A glutamate followed by two arginines, in a loop among helices, gave this site its distinctive pattern of charge. The target was a helix-turn-helix transcriptional regulator from Steroidobacteraceae, possibly one domain of it, and the binder was an antibody Fv. All structures and effects on binding were computed rather than measured.

Target sequence: MSTIRAESKRYFAALGAHICQLRKARGMTQAELSRAIGVSQQAVFAYELGERRVSVLILARVAKVFAMPVEQLIGMARPVHDRKRRVSHRAIRHAERLMALSKTQQRFVVRILDLLEDRSAAGK

Starting antibody: VH: QVQLVQSGAEVKKPGASVKVSCKASGYTFTDSLMHWVRQAPGQGLEWMGRISADFGTAKYAPRLQDRVTMTRDTSTSTVYMELSSLRSEDTAVYYCASDDDGGSYWGQGTTVTVSS VL: DVVMTQSPLSLPVTLGQPASISCKSSQSLVGSNGNTLLNWFQQRPGQSPRRLIYQVSSRSPGVPDRFSGSGSGTDFTLKISRVEAEDVGVYYCLQHGPDYDLFGQGTRLEIK

Computed backbone of the complex, before any changes:
Amino acid sequence: MSTIRAESKRYFAALGAHICQLRKARGMTQAELSRAIGVSQQAVFAYELGERRVSVLILARVAKVFAMPVEQLIGMARPVHDRKRRVSHRAIRHAERLMALSKTQQRFVVRILDLLEDRSAAGK
Amino acid sequence: QVQLVQSGAEVKKPGASVKVSCKASGYTFTDSLMHWVRQAPGQGLEWMGRISADFGTAKYAPRLQDRVTMTRDTSTSTVYMELSSLRSEDTAVYYCASDDDGGSYWGQGTTVTVSS
Amino acid sequence: DVVMTQSPLSLPVTLGQPASISCKSSQSLVGSNGNTLLNWFQQRPGQSPRRLIYQVSSRSPGVPDRFSGSGSGTDFTLKISRVEAEDVGVYYCLQHGPDYDLFGQGTRLEIK
């Protein structure tokens, strides 16, 4: 039983929706994006619906077209409901401590969390 | 060379279920969507649904969604379409089709006959 | 309900003459902010369908250049510039949508 498979399905659905939002915000059609990243419009359609997994190569091209870092593109795809889930008093206190840090320090802490989450997923 | 090979013809009674298989070869199975399309005798094509080979998620035609289930097995590169509560109007040739950039590939078709 | 309408449903054509098939949708399945994903398929007698045109106007590999697709929004056309004997069959348009796809009813092309 793979927890990574279930998480991947949800992640790529959220990433696809995020790509769609960013594309529309830039006034781009799916056809325009598809030409810019070297895939068919049908492929972009499937990516935005979360029906096909976006490869690292294609994701890098999307980030370049959107003029943003790849880590920002993939980091912004987290499901919104993760932010709305009930949060313990301890978790709120830690969030307040994080918000009191400089933006550079906040990015560093988030990077540590990302590394720990990757180790936990890989350990399965 | 891309190939989609479907299971053999079926004869079923009303109320039964049928499960048609479609084995893919010649391309990376998990990069694709697989469609199911049927054609009743003398009639046009009817889109039944599609399944993500990677994620196993499916979308179904609204007319059929209560009776159709699509699944896949990545270890054998095979997609399945199951249609339940069969009726005589479900008599048709059932096709699988791969959606690929720059091309499309269709199985040979599976005749399903529903007769009392 | 979205309805896909092809016309004509039966199209007798003299060899070497042009043919034109219309596909109209009551609305685009992808909405006003998306591009309609419209494909054309050919089914020769006794065969599985094959894709001729994808993305409105792009020919699939191996499809002769006498086949062309055009259109936008909800109105689309497949043209055959000079009909050949091998073109006999039924032609279908298909629109891709986020929740489901739809075929037109089909147009039977016959040689007079």
């Amino acid at each position: 039983m793979s927890t990574i498979r279930a998480e991947s399905k949800r992640y790529f659905a959220a990433l696809g929706a995020h790509i769609c939002q960013l594309r529309k915000a830039r006034g781009m059609t799916q056809a325009e994006l598809s030409r810019a990243i070297g895939v068919s419009q049908q492929a972009v359609f499937a990516y935005e619906l979360g029906e096909r997994r976006v490869s690292v190569l294609i994701l890098a091209r999307v980030a370049k077209v959107f003029a943003m870092p790849v880590e920002q593109l993939i980091g912004m795809a987290r499901p919104v409901h993760d932010r709305k889930r009930r949060v313990s008093h301890r978790a709120i206190r830690h969030a307040e401590r994080l918000m009191a840090l400089s933006k550079t320090q906040q990015r560093f802490v988030v990077r540590i969390l990302d590394l720990l989450e990757d180790r936990s997923a890989a350990g399965k | 060379q891309v190939q989609l090979v479907q299971s053999g013809a079926e004869v079923k009674k009303p109320g039964a279920s049928v499960k048609v298989s479609c084995k893919a070869s010649g391309y990376t199975f998990t990069d694709s969507l697989m469609h199911w399309v049927r054609q009743a005798p003398g009639q046009g094509l009817e889109w039944m649904g599609r399944i993500s080979a990677d994620f196993g998620t499916a979308k179904y035609a609204p007319r059929l969604q209560d009776r159709v289930t699509m699944t896949r097995d990545t270890s054998t590169s095979t997609v399945y379409m199951e249609l339940s509560s069969l009726r005589s109007e479900d008599t048709a040739v059932y096709y699988c089709a791969s959606d690929d950039d720059g091309g499309s590939y269709w199985g040979q078709g599976t005749t399903v006959t529903v007769s009392s | 309900d979205v309805v896909m309408t092809q016309s004509p449903l039966s199209l007798p054509v003299t060899l070497g003459q042009p043919a034109s098939i219309s596909c109209k949708s009551s609305q685009s399945l992808v909405g006003s902010n998306g591009n309609t994903l419209l494909n054309w398929f050919q089914q020769r007698p006794g065969q599985s369908p094959r894709r001729l045109i994808y993305q409105v106007s792009s020919r699939s590999p191996g499809v002769p250049d006498r086949f062309s697709g055009s259109g936008s929004g909800t109105d689309f056309t497949l043209k055959i510039s000079r009909v050949e004997a091998e073109d006999v069959g039924v032609y279908y348009c298909l629109q891709h949508g986020p929740d489901y796809d739809l075929f037109g009813q089909g147009t039977r092309l016959e040689i007079k």

Residues are numbered sequentially along each chain, without an antibody numbering scheme. Each variant was built on and compared with the parent, the best design up to that point.

## Heavy-chain 31 and 57

After mutation of heavy-chain aspartate 31 to methionine and threonine 57 to serine, predicted binding remained comparable, and the parent was kept. Met31 lost the backbone hydrogen bond to target Arg52, and the smaller Ser57 only grazed target Lys9, against which threonine had rested. New contacts may have compensated: heavy-chain Ser32 met target Arg52, and heavy-chain Asp54 gained hydrogen bonds to target Arg53.

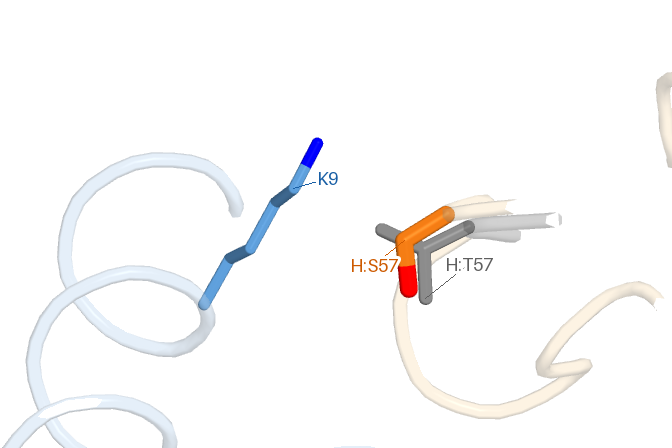
Heavy-chain threonine 57 to serine beside target Lys9, with the old side chain gray, the new one orange and the target blue. Here and below, any dashes link polar atoms that lie close in one sampled model; the text counts only contacts that most of the models share.

## Heavy-chain 33 and light-chain 97

Mutating heavy-chain leucine 33 to glutamate and light-chain glycine 97 to aspartate probably impaired binding severely; the complex could no longer be modelled reliably. Leu33 had lain against target Glu51 and Arg52, so a carboxylate there may have been repelled by the glutamate. Gly97 had just brushed target Phe45, a poor partner for a charge.

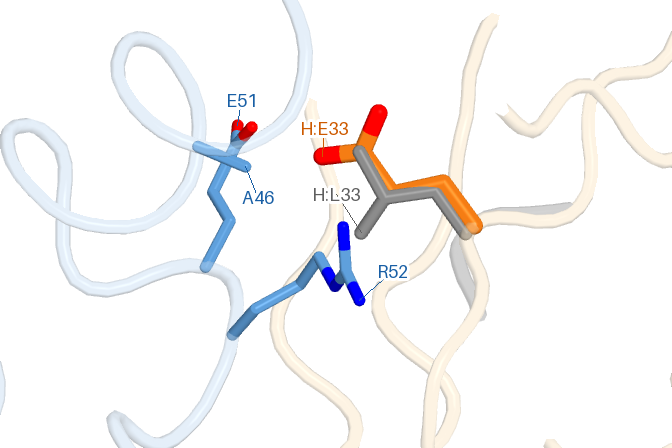
Heavy-chain leucine 33 to glutamate, laid onto the parent's pose, with target Ala46, Glu51 and Arg52.

## Heavy-chain 33 and 55

With heavy-chain leucine 33 changed to lysine and phenylalanine 55 to glutamate, predicted affinity fell steeply, leaving no credible pose. Phe55, in CDR-H2, had nestled among target Ser8, Lys9, Phe12, Glu51, Arg52 and Arg53. Both new charges had possible partners nearby, but these presumably could not repay the loss of nonpolar packing.

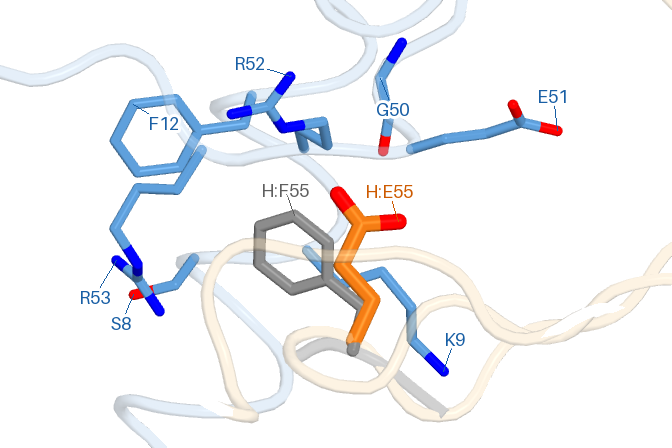
Heavy-chain phenylalanine 55 to glutamate, laid onto the parent's pose, with target Lys9, Phe12 and Glu51 to Arg53.

## Heavy-chain 50 and 55

Modelled binding deteriorated sharply after mutation of heavy-chain arginine 50 to asparagine and phenylalanine 55 to tyrosine. No dependable pose emerged. Short, neutral asparagine could not reproduce the salt bridge from Arg50 to target Glu51, and tyrosine's hydroxyl may have crowded the phenyl ring's niche.

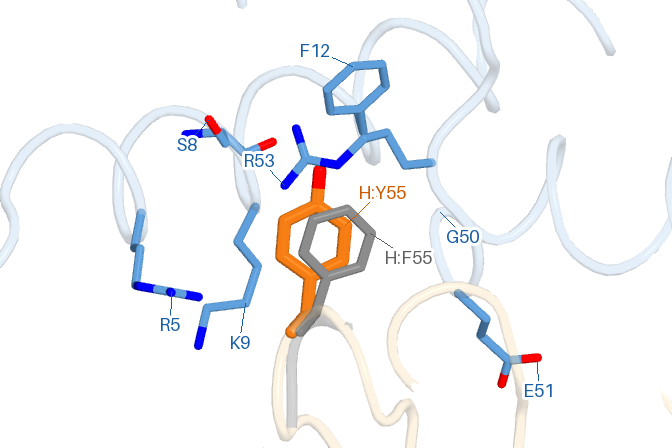
Heavy-chain phenylalanine 55 to tyrosine, laid onto the parent's pose, with target Ser8, Lys9, Phe12 and Arg53.

## Light-chain 33 and 96

Changing light-chain asparagine 33 to aspartate and histidine 96 to tyrosine was predicted to improve binding, and this variant became the parent. His96, in CDR-L3, had hydrogen-bonded to target Gln42. Tyr96 gave up that bond but packed against both Gln42 and target Phe45, plausibly a better use of an exposed aromatic surface. Asn33 had skimmed target Arg23 and Lys24, whereas Asp33 made no lasting contact.

Nearby, the backbone of light-chain Thr36 gained a hydrogen bond to target Gln41, while light-chain Asn35 stopped packing against target Thr29. Neither mutation was tested alone.

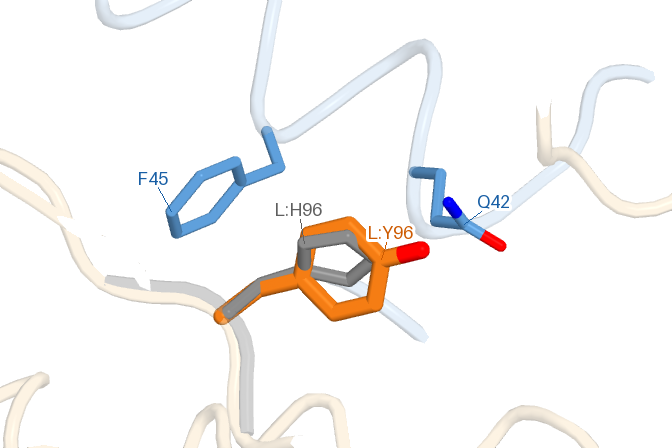
Light-chain histidine 96 to tyrosine with target Gln42 and Phe45.

## Heavy-chain 30 and light-chain 31

For the variant with heavy-chain threonine 30 changed to leucine and light-chain glycine 31 to aspartate, predicted affinity rose, and both mutations were carried forward. Neither original residue had touched the target consistently. Asp31, in CDR-L1, formed a salt bridge with target Lys24, while Leu30 just reached target Arg111. The new ion pair was the likelier source of the gain, which came despite light-chain Pro98 losing its contact with target Leu49.

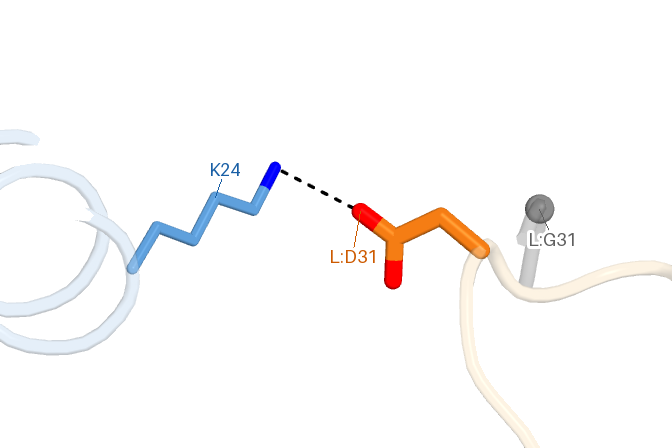
Light-chain glycine 31 to aspartate beside target Lys24, with the earlier binder laid onto the new pose.

## Heavy-chain 52 and 101

Predicted binding worsened greatly after mutation of heavy-chain serine 52 to asparagine and aspartate 101 to asparagine, and the pose became uncertain. Ser52 had hydrogen-bonded to the backbone of target Glu51, where a longer side chain might not fit. Asp101, in CDR-H3, had bonded to target Ser40 and formed a salt bridge with target Arg52. Asparagine kept its shape but lacked the charge.

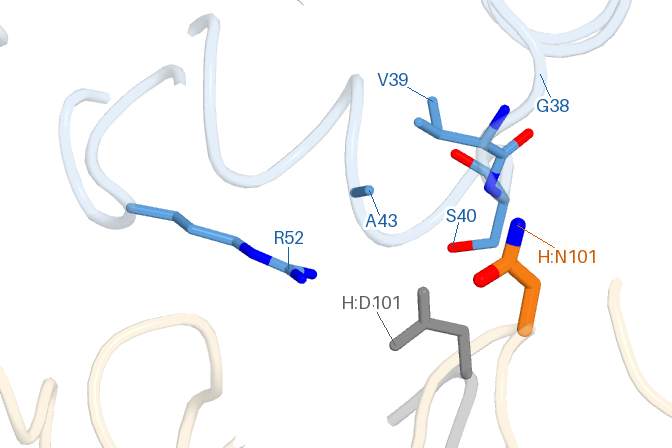
Heavy-chain aspartate 101 to asparagine with target Ser40, Ala43 and Arg52.

## Heavy-chain 52 and 55

Mutating heavy-chain serine 52 to arginine and phenylalanine 55 to tryptophan probably weakened binding drastically. The model found no convincing arrangement. Both original residues had sat directly against target Glu51, so added bulk may have outweighed any attraction between arginine and that glutamate.

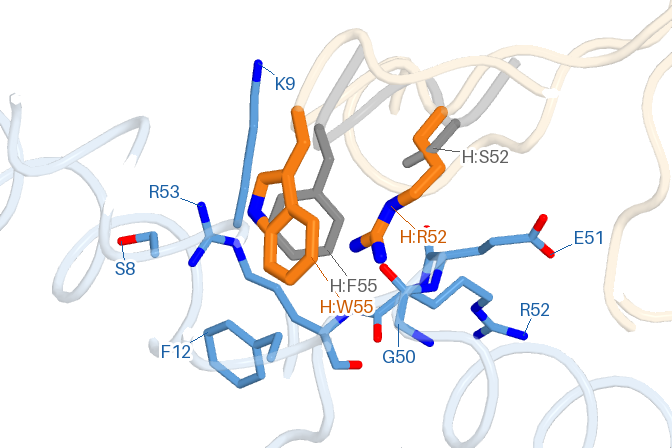
Heavy-chain serine 52 to arginine and phenylalanine 55 to tryptophan, laid onto the parent's pose, with target Phe12 and Gly50 to Arg53.

## Heavy-chain 31 and light-chain 96

With heavy-chain aspartate 31 changed to tyrosine and light-chain tyrosine 96 to valine, computed affinity dropped far below the parent's. In this parent, Asp31 had a salt bridge to target Arg107 as well as its backbone bond to target Arg52; Tyr31 exchanged both for packing against target Arg53. Val96 still met target Phe45 but no longer reached Gln42, and heavy-chain Asp101 stopped packing against target Ser40. Gains elsewhere, including a salt bridge from heavy-chain Asp54 to target Arg5, apparently did not compensate.

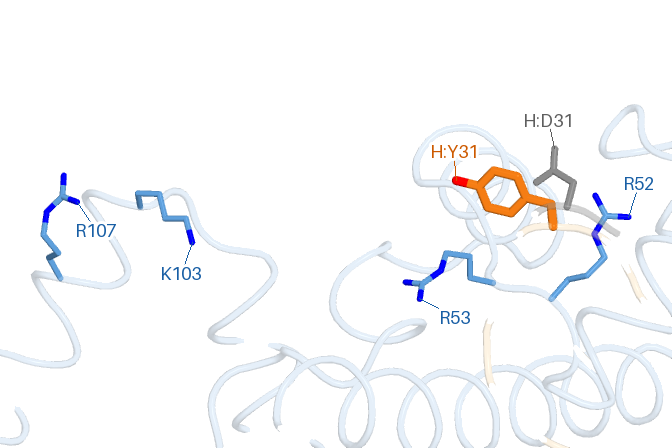
Heavy-chain aspartate 31 to tyrosine with target Arg52, Arg53 and Arg107.

## Light-chain 34 and 37

Modelled binding deteriorated badly after mutation of light-chain glycine 34 to alanine and leucine 37 to aspartate, with no trustworthy pose. The backbone of Gly34 had hydrogen-bonded to target Ala31 and Gln41, perhaps in a conformation unfavorable to alanine. Leu37 had covered target Gln41, Gln42 and Phe45, where aspartate would probably bury an unpaired charge.

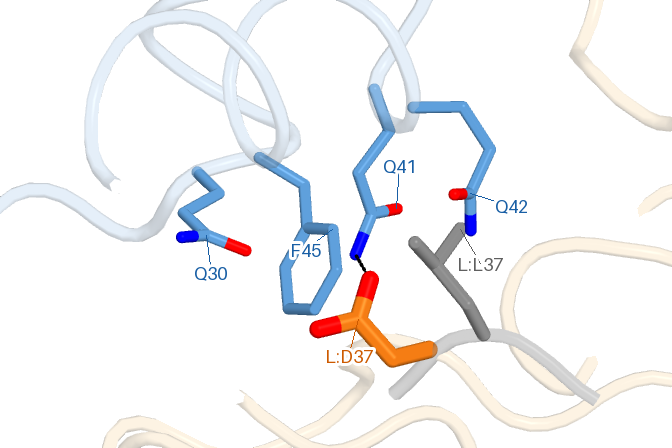
Light-chain leucine 37 to aspartate with target Gln30, Gln41, Gln42 and Phe45.

## Heavy-chain 59 and 100

Changing heavy-chain lysine 59 to tyrosine and aspartate 100 to tyrosine was predicted to impair binding heavily, and the antibody could not be placed with confidence. Lys59 had only grazed target Leu49 and Glu51, and Asp100 target Gln42. Such faint contacts did not explain so large a loss.

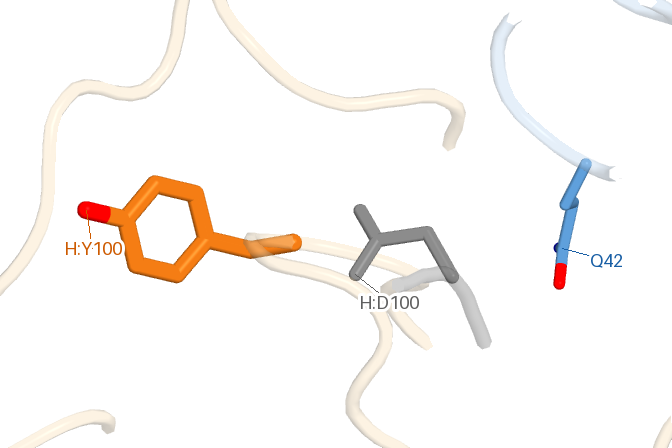
Heavy-chain aspartate 100 to tyrosine, laid onto the parent's pose, beside target Gln42.

## Heavy-chain 31 and 55

For the variant with heavy-chain aspartate 31 changed to glutamate and phenylalanine 55 to histidine, predicted affinity fell sharply. Glu31 kept the charge yet lost the salt bridge to target Arg107 and scarcely met target Arg52. His55 hydrogen-bonded to target Ser8 and the Gly50 backbone, but no longer packed against target Glu51 or Arg52. Light-chain Tyr96 also slipped off target Gln42. The new hydrogen bonds seemed a poor exchange for these losses.

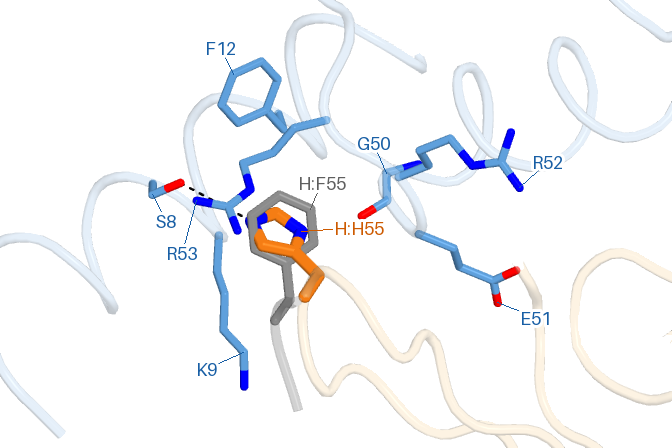
Heavy-chain phenylalanine 55 to histidine with target Ser8, Lys9, Phe12 and Gly50 to Arg53.

## Heavy-chain 33 and 55 again

Computed binding declined greatly after mutation of heavy-chain leucine 33 to isoleucine and phenylalanine 55 to arginine. Ile33, branched nearer the backbone, only brushed target Glu51, on which leucine had rested. Arg55 bonded to target Ser8 but abandoned target Lys9 and Phe12 and brought its positive charge close to target Arg53. Light-chain Tyr96 also lost its packing with target Phe45.

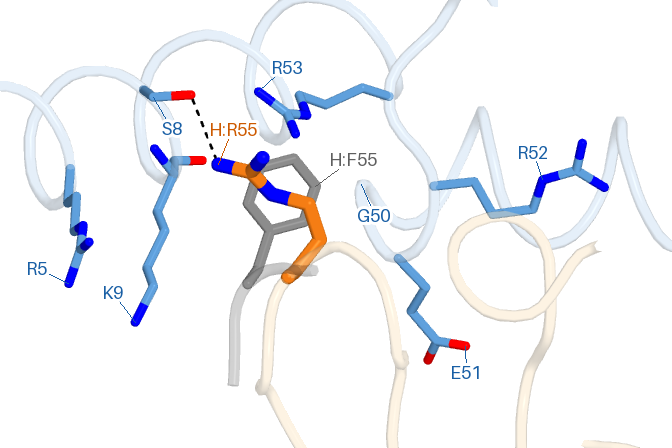
Heavy-chain phenylalanine 55 to arginine with target Ser8, Lys9, Glu51 and Arg53.

## Heavy-chain 52 and light-chain 36

Mutating heavy-chain serine 52 to arginine and light-chain threonine 36 to serine probably cost much of the binding; no reliable pose remained. Thr36 had bonded to target Gln41 through its backbone, which serine could in principle also do. Suspicion therefore fell on arginine, crowded into serine's place against target Glu51.

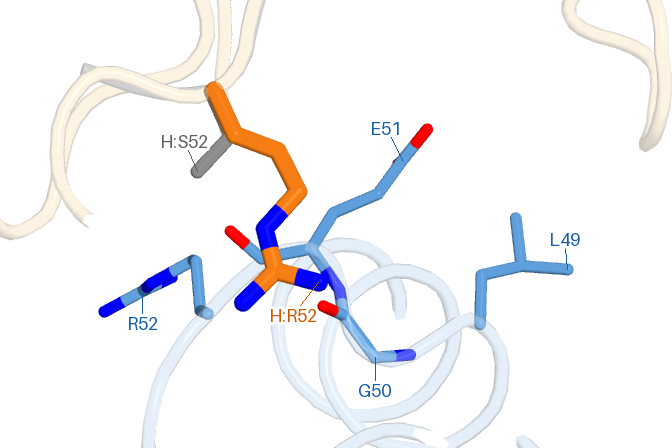
Heavy-chain serine 52 to arginine, laid onto the parent's pose, with target Leu49 to Arg52.

## Heavy-chain 50 and 101

With heavy-chain arginine 50 changed to glutamate and aspartate 101 to tyrosine, predicted affinity plunged and the pose was undefined. The mutations removed the charged partners of both target Glu51 and target Arg52, and the reversal at position 50 would have set two carboxylates face to face.

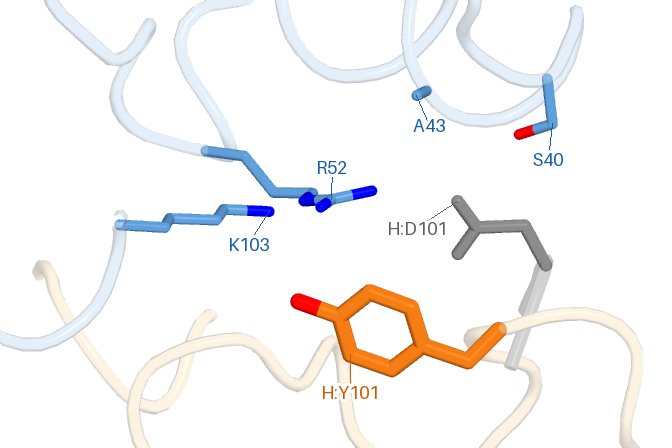
Heavy-chain aspartate 101 to tyrosine, laid onto the parent's pose, with target Ser40, Ala43 and Arg52.

## Heavy-chain 55 and light-chain 97

Predicted binding deteriorated severely after mutation of heavy-chain phenylalanine 55 to tryptophan and light-chain glycine 97 to leucine, again without a dependable pose. Tryptophan may have overfilled the niche between target Phe12 and the Gly50 to Arg53 loop. Leucine may have lacked room where glycine had skimmed target Phe45.

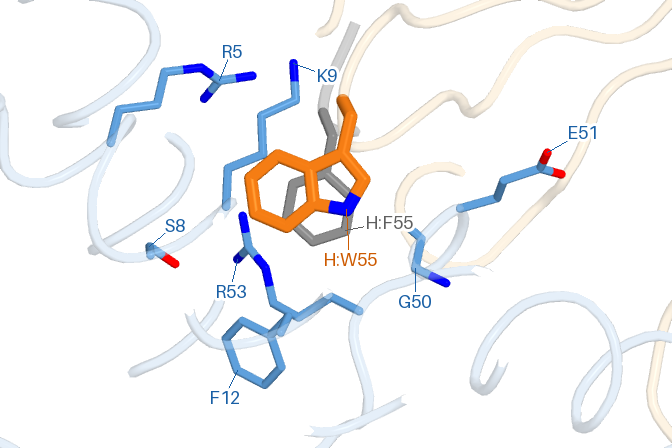
Heavy-chain phenylalanine 55 to tryptophan with target Lys9, Phe12, Glu51 and Arg53.

## What the target favored

The best design combined heavy-chain Leu30 with light-chain Asp31, Asp33 and Tyr96. It was predicted to bind far better than the starting antibody, with a confidently modelled interface.

Final antibody: VH: QVQLVQSGAEVKKPGASVKVSCKASGYTFLDSLMHWVRQAPGQGLEWMGRISADFGTAKYAPRLQDRVTMTRDTSTSTVYMELSSLRSEDTAVYYCASDDDGGSYWGQGTTVTVSS VL: DVVMTQSPLSLPVTLGQPASISCKSSQSLVDSDGNTLLNWFQQRPGQSPRRLIYQVSSRSPGVPDRFSGSGSGTDFTLKISRVEAEDVGVYYCLQYGPDYDLFGQGTRLEIK

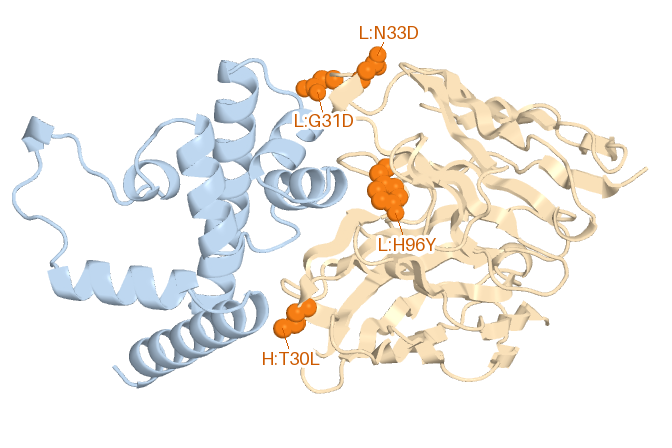
The final complex, with the target pale blue, the antibody pale orange and the mutated side chains as orange spheres.

The predictions favored a heavy chain that matched the target's loop charge for charge: Arg50 against target Glu51, Asp101 against target Arg52, and Asp54 against target Arg53, with Asp31 reaching target Arg107. Around these, they favored leucine at heavy-chain 33, a small serine at 52, and phenylalanine at 55 beside target Phe12.

In the light chain, they favored Leu37 and an aromatic Tyr96 over target Gln42 and Phe45, backbone hydrogen bonds from Gly34 and Thr36 to target Gln41, and an aspartate at 31 for target Lys24.

Because mutations came in pairs, individual contributions remained inferences. The pattern nevertheless argued against removing paired charges, putting charges in place of packed nonpolar residues, enlarging heavy-chain Ser52 or light-chain Gly97, and replacing heavy-chain Phe55, even with another aromatic ring.